Mutating a minibinder against a Shewanella DUF3024 protein

The surface this binder covers is made of short helices, strands and loops, with prolines and phenylalanines lying among charged side chains. It belongs to a DUF3024 domain-containing protein from an unclassified Shewanella, and the 94-residue minibinder meets it mainly through binder helices 1 and 5. All structures, and the effect of every mutation, are computed predictions rather than measurements.

Target sequence: MAISEFEIKRCEKELDKFIDEHRPPVHVRDQLDISYQIENQSVVLFEIRANFRNPSEKLDIPIAKATYVKTQKVWKIYWQKSDLKWHVYEPVATVKHLEDFLNVVGQNEYDCFFS

Starting binder: NKKKKKKRSRVLKRWLKRLFKPFLDKFSDKTLIDFIDELIKKFPDRPEAKKLLEELKSKDGPERVRYFVKFLDILDEKEKDEVIKKLSEVIKKQ

This is the structural model for those sequences.
């Protein structure tokens, strides 16, 4: 079952706070920014990067994904390796709350999320 | 609040690294050296910063990133904000 509308609004509040705390300064945002997408049971964080030589061309680069596993009531954490595939984040594979996922990403202890 | 300022300083360092790495890859050595010389001029009262930046100019690609990080580590939040502003300006002019 997908995340309810009420739960989506709660997720959006937490995600908006994370973006606000971690996005680059305003004067850099046309070159580099971050955002999120909520789809089904997943939250994806991504970087928005302008092509240096063609700034009107933007790319969305995945940073991290959290997928809610309803049966276990946990979020499973993923990162994207150079093969462009989602891999389980083995240092912290699951967390109970979305805020914990956001803290793990923000700490970026092993340089997996913003590399 | 000290905790909030320390967190913001780490965030700025992260974005500086993410701008600097592709900058090294996509732009000429001359553009890099000009940028570094502008930074040296910007921090005239910081001899430790000047030393790190001068050494950065003599290094190769991966080592340049490492020395840039060493330079960032001696800066406070306001100084990091000035550096990211300058790097962004240099990138936009290219």

Each step mutates the current lead, the best design so far, and is compared with it. Target residues are always marked as the target's; all others are the binder's.

1. Is predicted binding worse or better with K7L, which replaces a helix 1 lysine that forms a salt bridge with target E21? Better, and this becomes the current lead. Leucine rests against the same glutamate, suggesting that nonpolar contact with its carbons serves here at least as well as a charge pair.

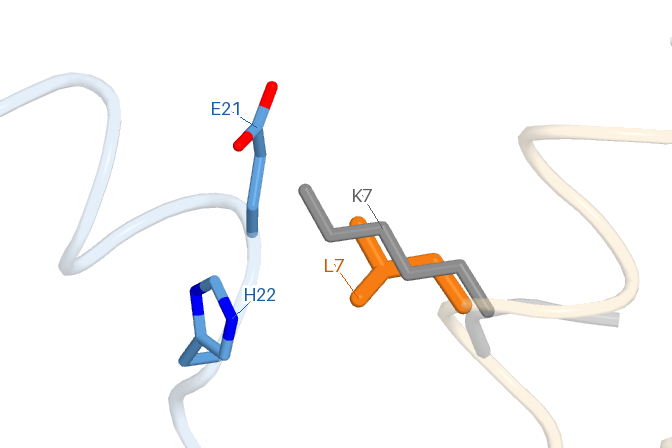
K7L beside target E21 and H22, with the old side chain gray, the new one orange and target residues blue. Dashes in these pictures mark polar contacts in a single prediction; a bond that most other predictions lack is treated as absent in the text.

2. L19 and K26 in helix 1 touch target L32 and F52 respectively; in helix 5, K85 touches target H27 and I91 meets target Q31 and F52. Will the target be bound less tightly after L19F + K26R + K85R + I91L? Yes, far less tightly, by prediction. F19 adds target V28, but R26 and L91 both let go of target F52. That loss may matter, though no mutation is tested alone.

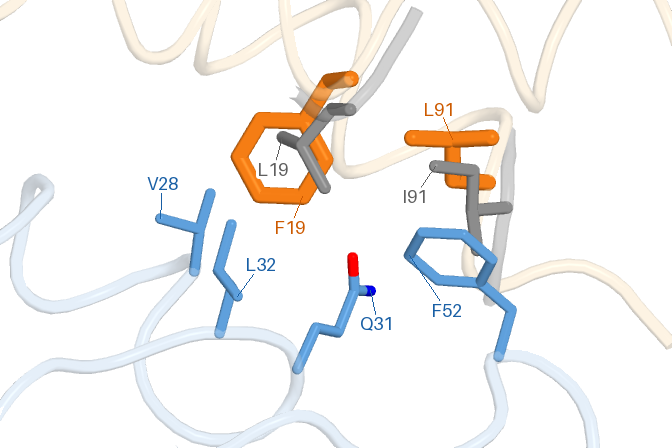
L19F and I91L with target V28, Q31, L32 and F52.

3. What is the verdict on K51E, at a helix 3 position with no lasting target contact? Neutral in the prediction, so it is not kept. The glutamate also stays clear of the target, which probably explains the indifference to charge.

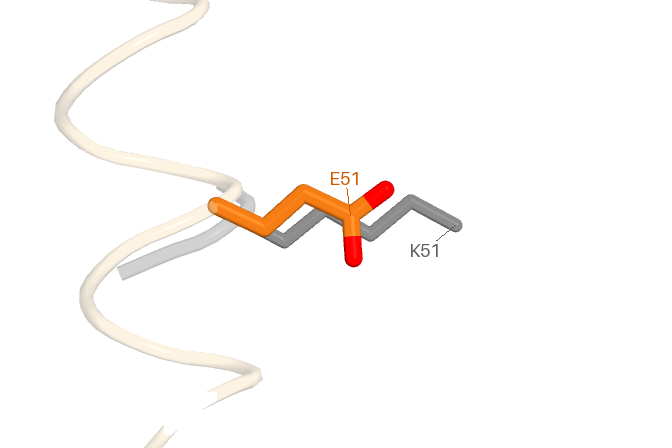
K51E, with no target residue near enough to draw.

4. R10 grazes target G106 and Q107, K26 touches target F52, E89 has no stable partner, and K92 pairs with target D30 while touching target Q31. Might R10L + K26E + E89P + K92E be expected to bind more poorly? Yes, far poorer binding is expected. E92 keeps target Q31 but loses the salt bridge. An acid near target D30 and a proline inside helix 5 are both plausible causes.

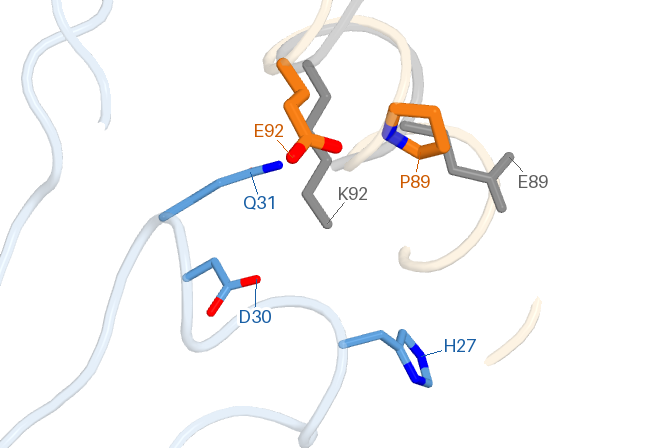
K92E and E89P with target H27, D30 and Q31.

5. Is modelled binding worse or better with I84V, where the helix 5 isoleucine lies against target P25 and V28? Much worse. Valine retains both and adds target H27, so the contacts do not explain the drop. Perhaps the smaller side chain fills the space less well.

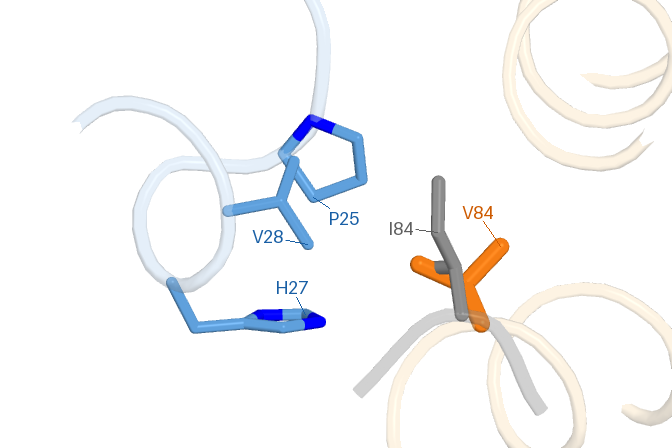
I84V with target P25, H27 and V28.

6. I84 covers target P25 and V28, and I91 covers target Q31 and F52. Will the target be held less tightly after I84Q + I91A? Yes, the predicted hold is far weaker. Q84 keeps its neighbours, A91 only brushes target Q31, and S88 loses its hydrogen bonds to that residue. Helix 5 probably needs more nonpolar bulk than this pair supplies.

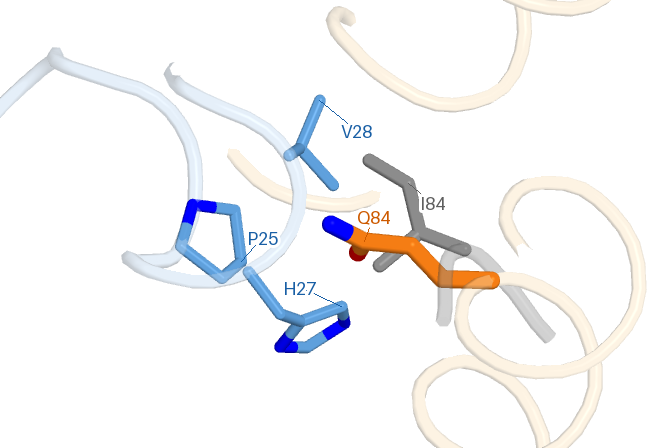
I84Q with target P25, H27 and V28.

7. W15 hydrogen-bonds to the backbone of target H22 and spreads over target P24, L32, I34 and F114. P22 skims target R49 and F52, K26 touches target F52, and V83 has no regular partner. What is the verdict on W15I + P22L + K26E + V83A? Beneficial, as predicted, and all four enter the current lead. I15 keeps only target P24, while R14 takes over the bond to target H22. L22 settles against target R49 and F52, and the E26 backbone bonds to target R53. Fuller coverage around target F52 may outweigh the lost tryptophan contacts, but the credit cannot be divided.

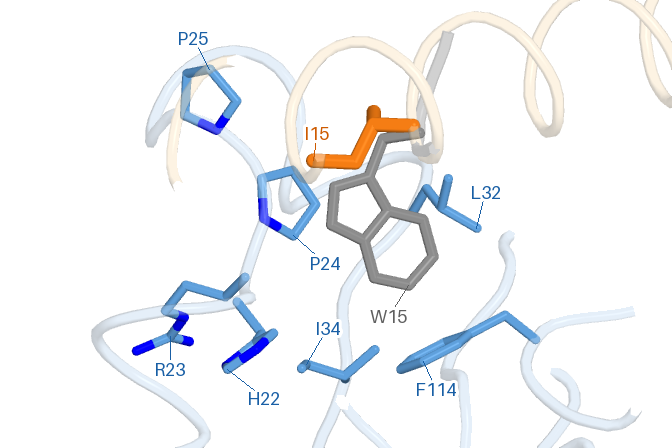
W15I with target H22, P24, L32, I34 and F114.

8. R14 now bonds to the backbone of target H22 and lies on target F114, while I91 touches target F52. Might R14P + I91Y be expected to bind more poorly? Yes, much more poorly. Y91 adds target Q31, but P14 loses the hydrogen bond and the binder shifts on the target. Proline may also distort helix 1.

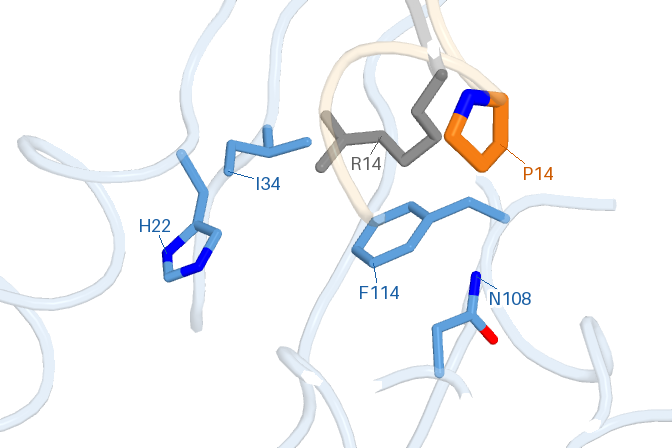
R14P with target H22, I34, N108 and F114.

9. I15 touches target P24, R18 forms a salt bridge with target E47, E26 meets target F52 and R53, and S88 hydrogen-bonds to target Q31. Is predicted binding worse or better with I15N + R18A + E26D + S88D? Far worse. The salt bridge goes, as do the bonds to target Q31 and R53, and D88 sits near the like-charged target D30. Any of these could contribute.

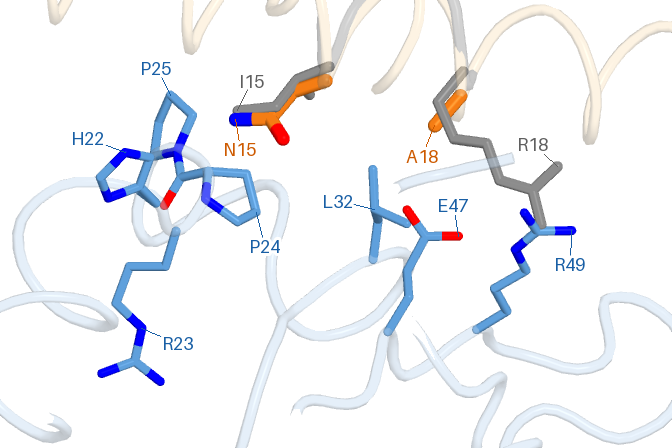
R18A and I15N with target P24, L32, E47 and R49.

10. V11 leans on target H22, and D81 just reaches target P25. Will the target be bound less tightly after V11S + D81M? Yes, less tightly in the model. M81 gains firmer contact with target P25, but S11 hardly reaches target E21 and H22. The histidine ring may prefer a nonpolar neighbour.

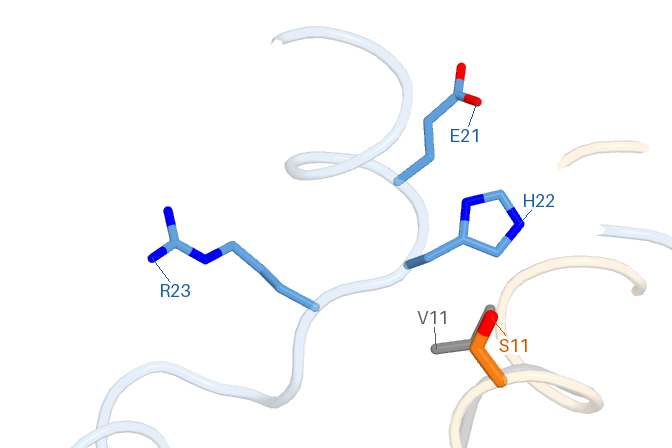
V11S with target E21, H22 and R23.

11. What is the verdict on L12I + R14M, given that L12 touches target P25 and R14 engages target H22 and F114? Strongly detrimental to predicted binding. I12 keeps its partner, and M14 lies against target N108 and F114 but cannot donate the hydrogen bond to target H22. As in step 8, losing arginine is a plausible cause, though not an isolated one.

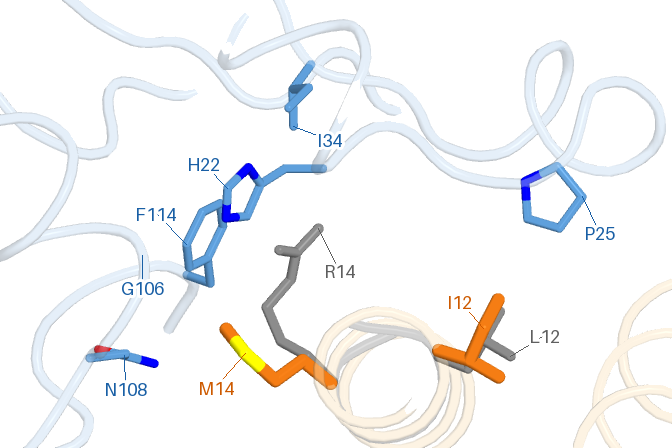
R14M and L12I with target H22, P25, N108 and F114.

12. Might K4R, at a helix 1 lysine with no persistent target contact, be expected to weaken binding? No, binding should be similar, and the current lead stands. Arginine preserves the charge and likewise finds no partner.

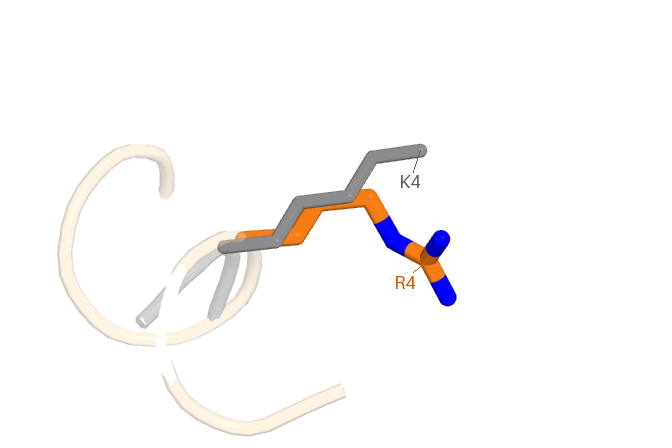
K4R, with no target residue within drawing range.

13. Is computed binding worse or better with F23V, where the helix 1 phenylalanine only grazes target F52? Neither; it is about unchanged, and F23 stays. Valine falls out of contact, and interactions elsewhere lapse, including the K92 salt bridge with target D30. The contacts do not explain why this costs so little.

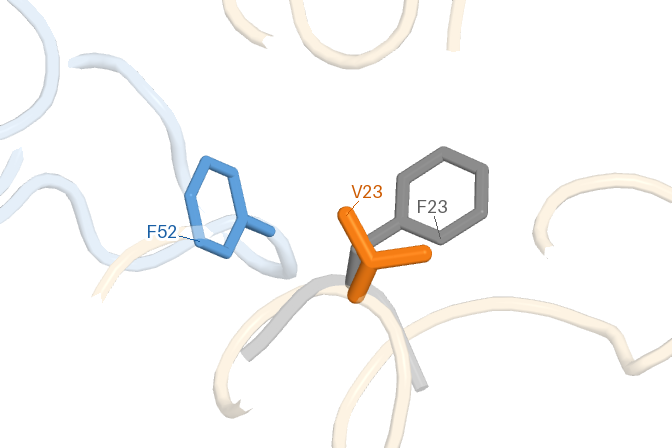
F23V with target F52.

14. With F23 at the edge of target F52 and I84 on target P25, will the target be bound less tightly after F23R + I84L? No, about equally tightly by prediction, and neither is kept. R23 rests on target F52, and L84 on target P25 and V28. Unlike valine or glutamine, leucine preserves both the size and the nonpolar character of isoleucine, which may be why it is tolerated.

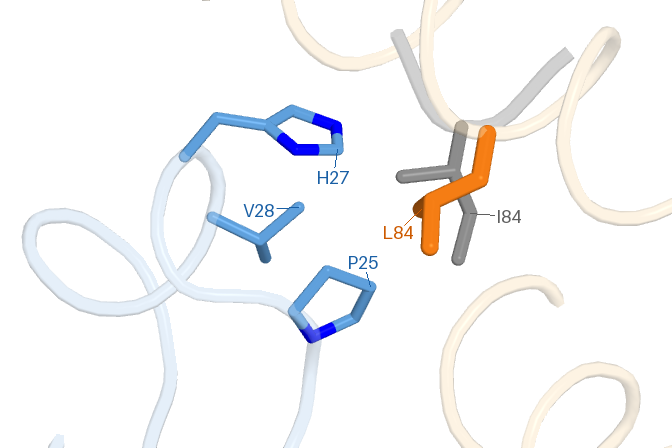
I84L with target P25, H27 and V28.

15. In helix 5, E77 makes no lasting target contact, while K92 pairs with target D30 and touches target Q31. What is the verdict on E77V + K92R? Beneficial in the model, and both join the current lead. R92 keeps the salt bridge and hydrogen-bonds to the backbone of target H27, which suits its broad, donor-rich tip. V77 stays off the interface, though an indirect contribution is possible.

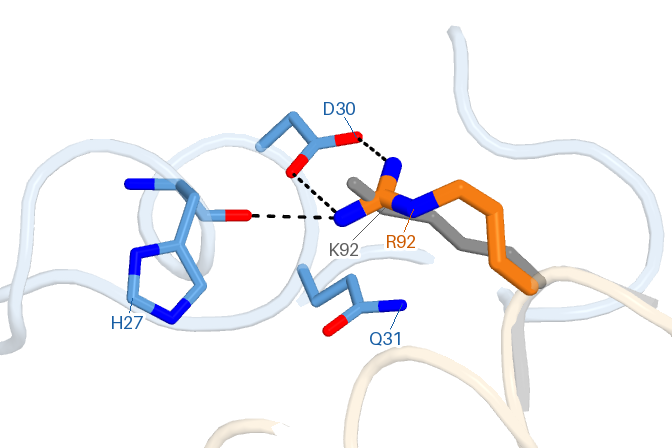
K92R with target H27, D30 and Q31.

16. R10 brushes target G106 and Q107, I15 touches target P24, and both E26 and the loop residue F27 meet target F52 and R53. Might R10K + I15M + E26N + F27L be expected to bind more poorly? Yes, poorer binding is expected. K10 bonds to the backbone of target G106 and Q107, and M15 adds target L32. However, N26 and L27 release target R53, and K17 loses a salt bridge with target D111, which may outweigh those gains.

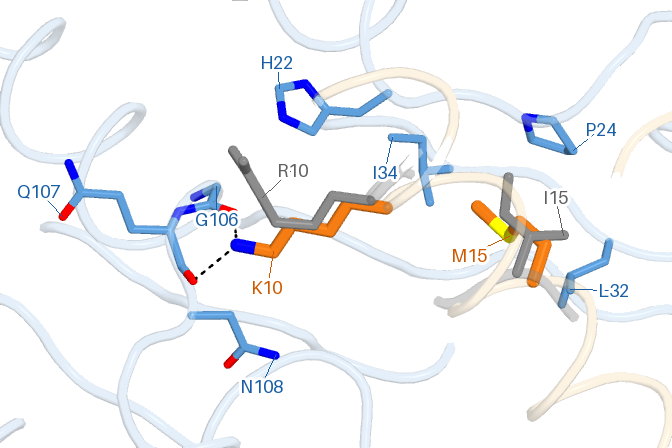
I15M and R10K with target P24, L32, G106 and Q107.

17. Is predicted binding worse or better with R18W, which replaces the helix 1 arginine that lies on target L32 and pairs with target E47? Far worse. Tryptophan touches target Q31, L32 and R49 but forms no salt bridge, and K17, L19 and L22 each lose contacts. Both the charge and the slender shape of arginine probably matter.

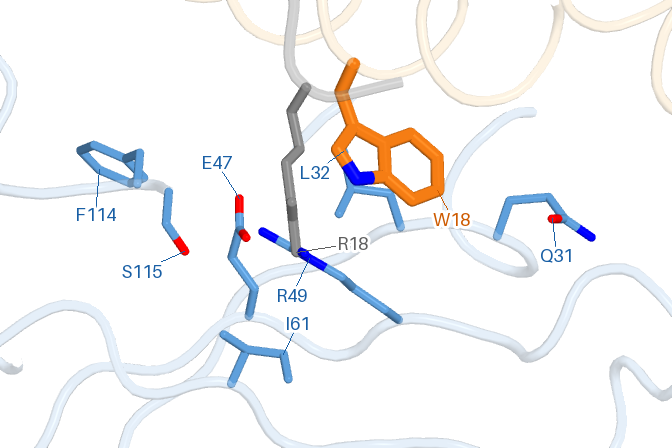
R18W with target Q31, L32, E47 and R49.

18. R10 skims target G106 and Q107, V11 touches target H22, K17 pairs with target D111, and E26 meets target F52 and R53. Will the target be bound less tightly after R10W + V11R + K17E + E26M? Yes, far less tightly, as modelled. R11 gains a salt bridge with target E21, but E17 loses its partner, M26 releases target R53, and R14 no longer bonds to target H22. The new polar contacts apparently fail to repay these losses.

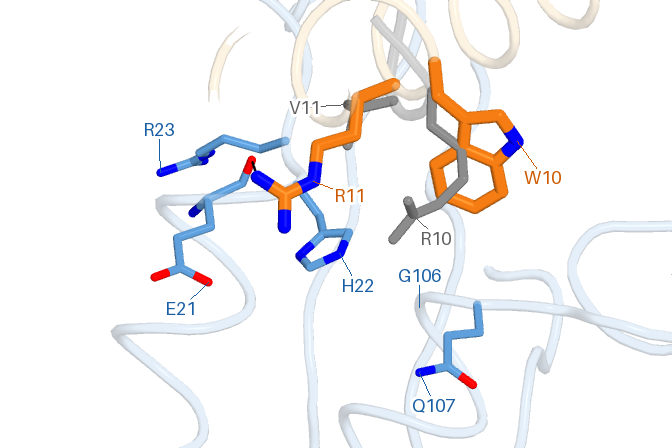
V11R and R10W with target E21, H22 and Q107.

19. What is the verdict on E26Y + I91M, where both old residues touch target F52 and E26 also bonds to target R53? Neutral for predicted binding, so neither is adopted. Y26 hydrogen-bonds to target R49 and lies along target R49, F52 and R53, while M91 keeps target F52. Continued coverage of that ring may explain the tolerance.

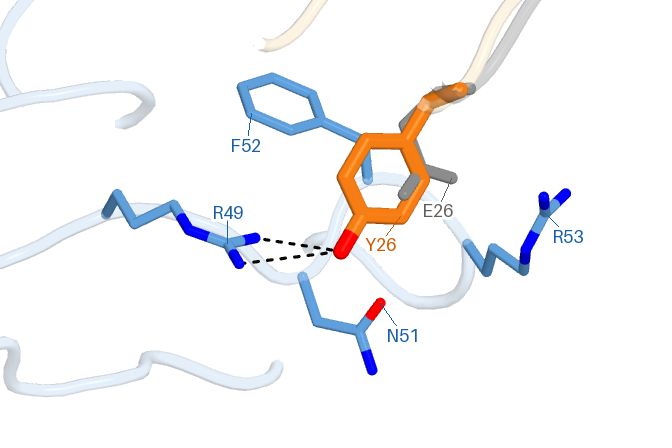
E26Y with target R49, N51, F52 and R53.

The best design overall is the one from step 15. It carries K7L + W15I + P22L + K26E + E77V + V83A + K92R, is predicted to bind far better than the start, and has a confidently modelled interface.

Final binder: NKKKKKLRSRVLKRILKRLFKLFLDEFSDKTLIDFIDELIKKFPDRPEAKKLLEELKSKDGPERVRYFVKFLDILDVKEKDEAIKKLSEVIRKQ

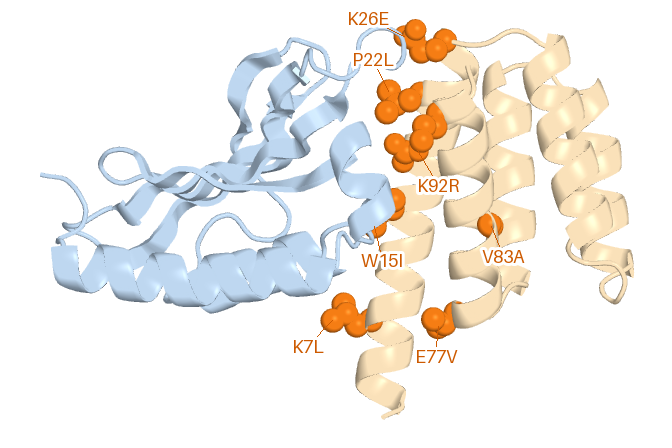
The final complex, with the target pale blue, the binder pale orange and side chains that differ from the start as orange spheres.

What does this target want from a binder? The clearest predictions, from single mutations, favor arginine over tryptophan at binder position 18, facing target E47; isoleucine over valine at 84, on target P25 and V28; and leucine over lysine at 7, beside target E21.

Less directly, the combined mutations favor arginines at 14 and 92 that bond to the target backbone, with R92 also pairing with target D30. They support nonpolar V11 and I15 against target H22 and P24, serine at 88 for target Q31, and coverage of target F52 by L22, F27 and I91, with methionine tolerated at 91. The predictions lean against acids near target D30, new prolines within the contact helices, and smaller or polar replacements at 11, 84 and 91.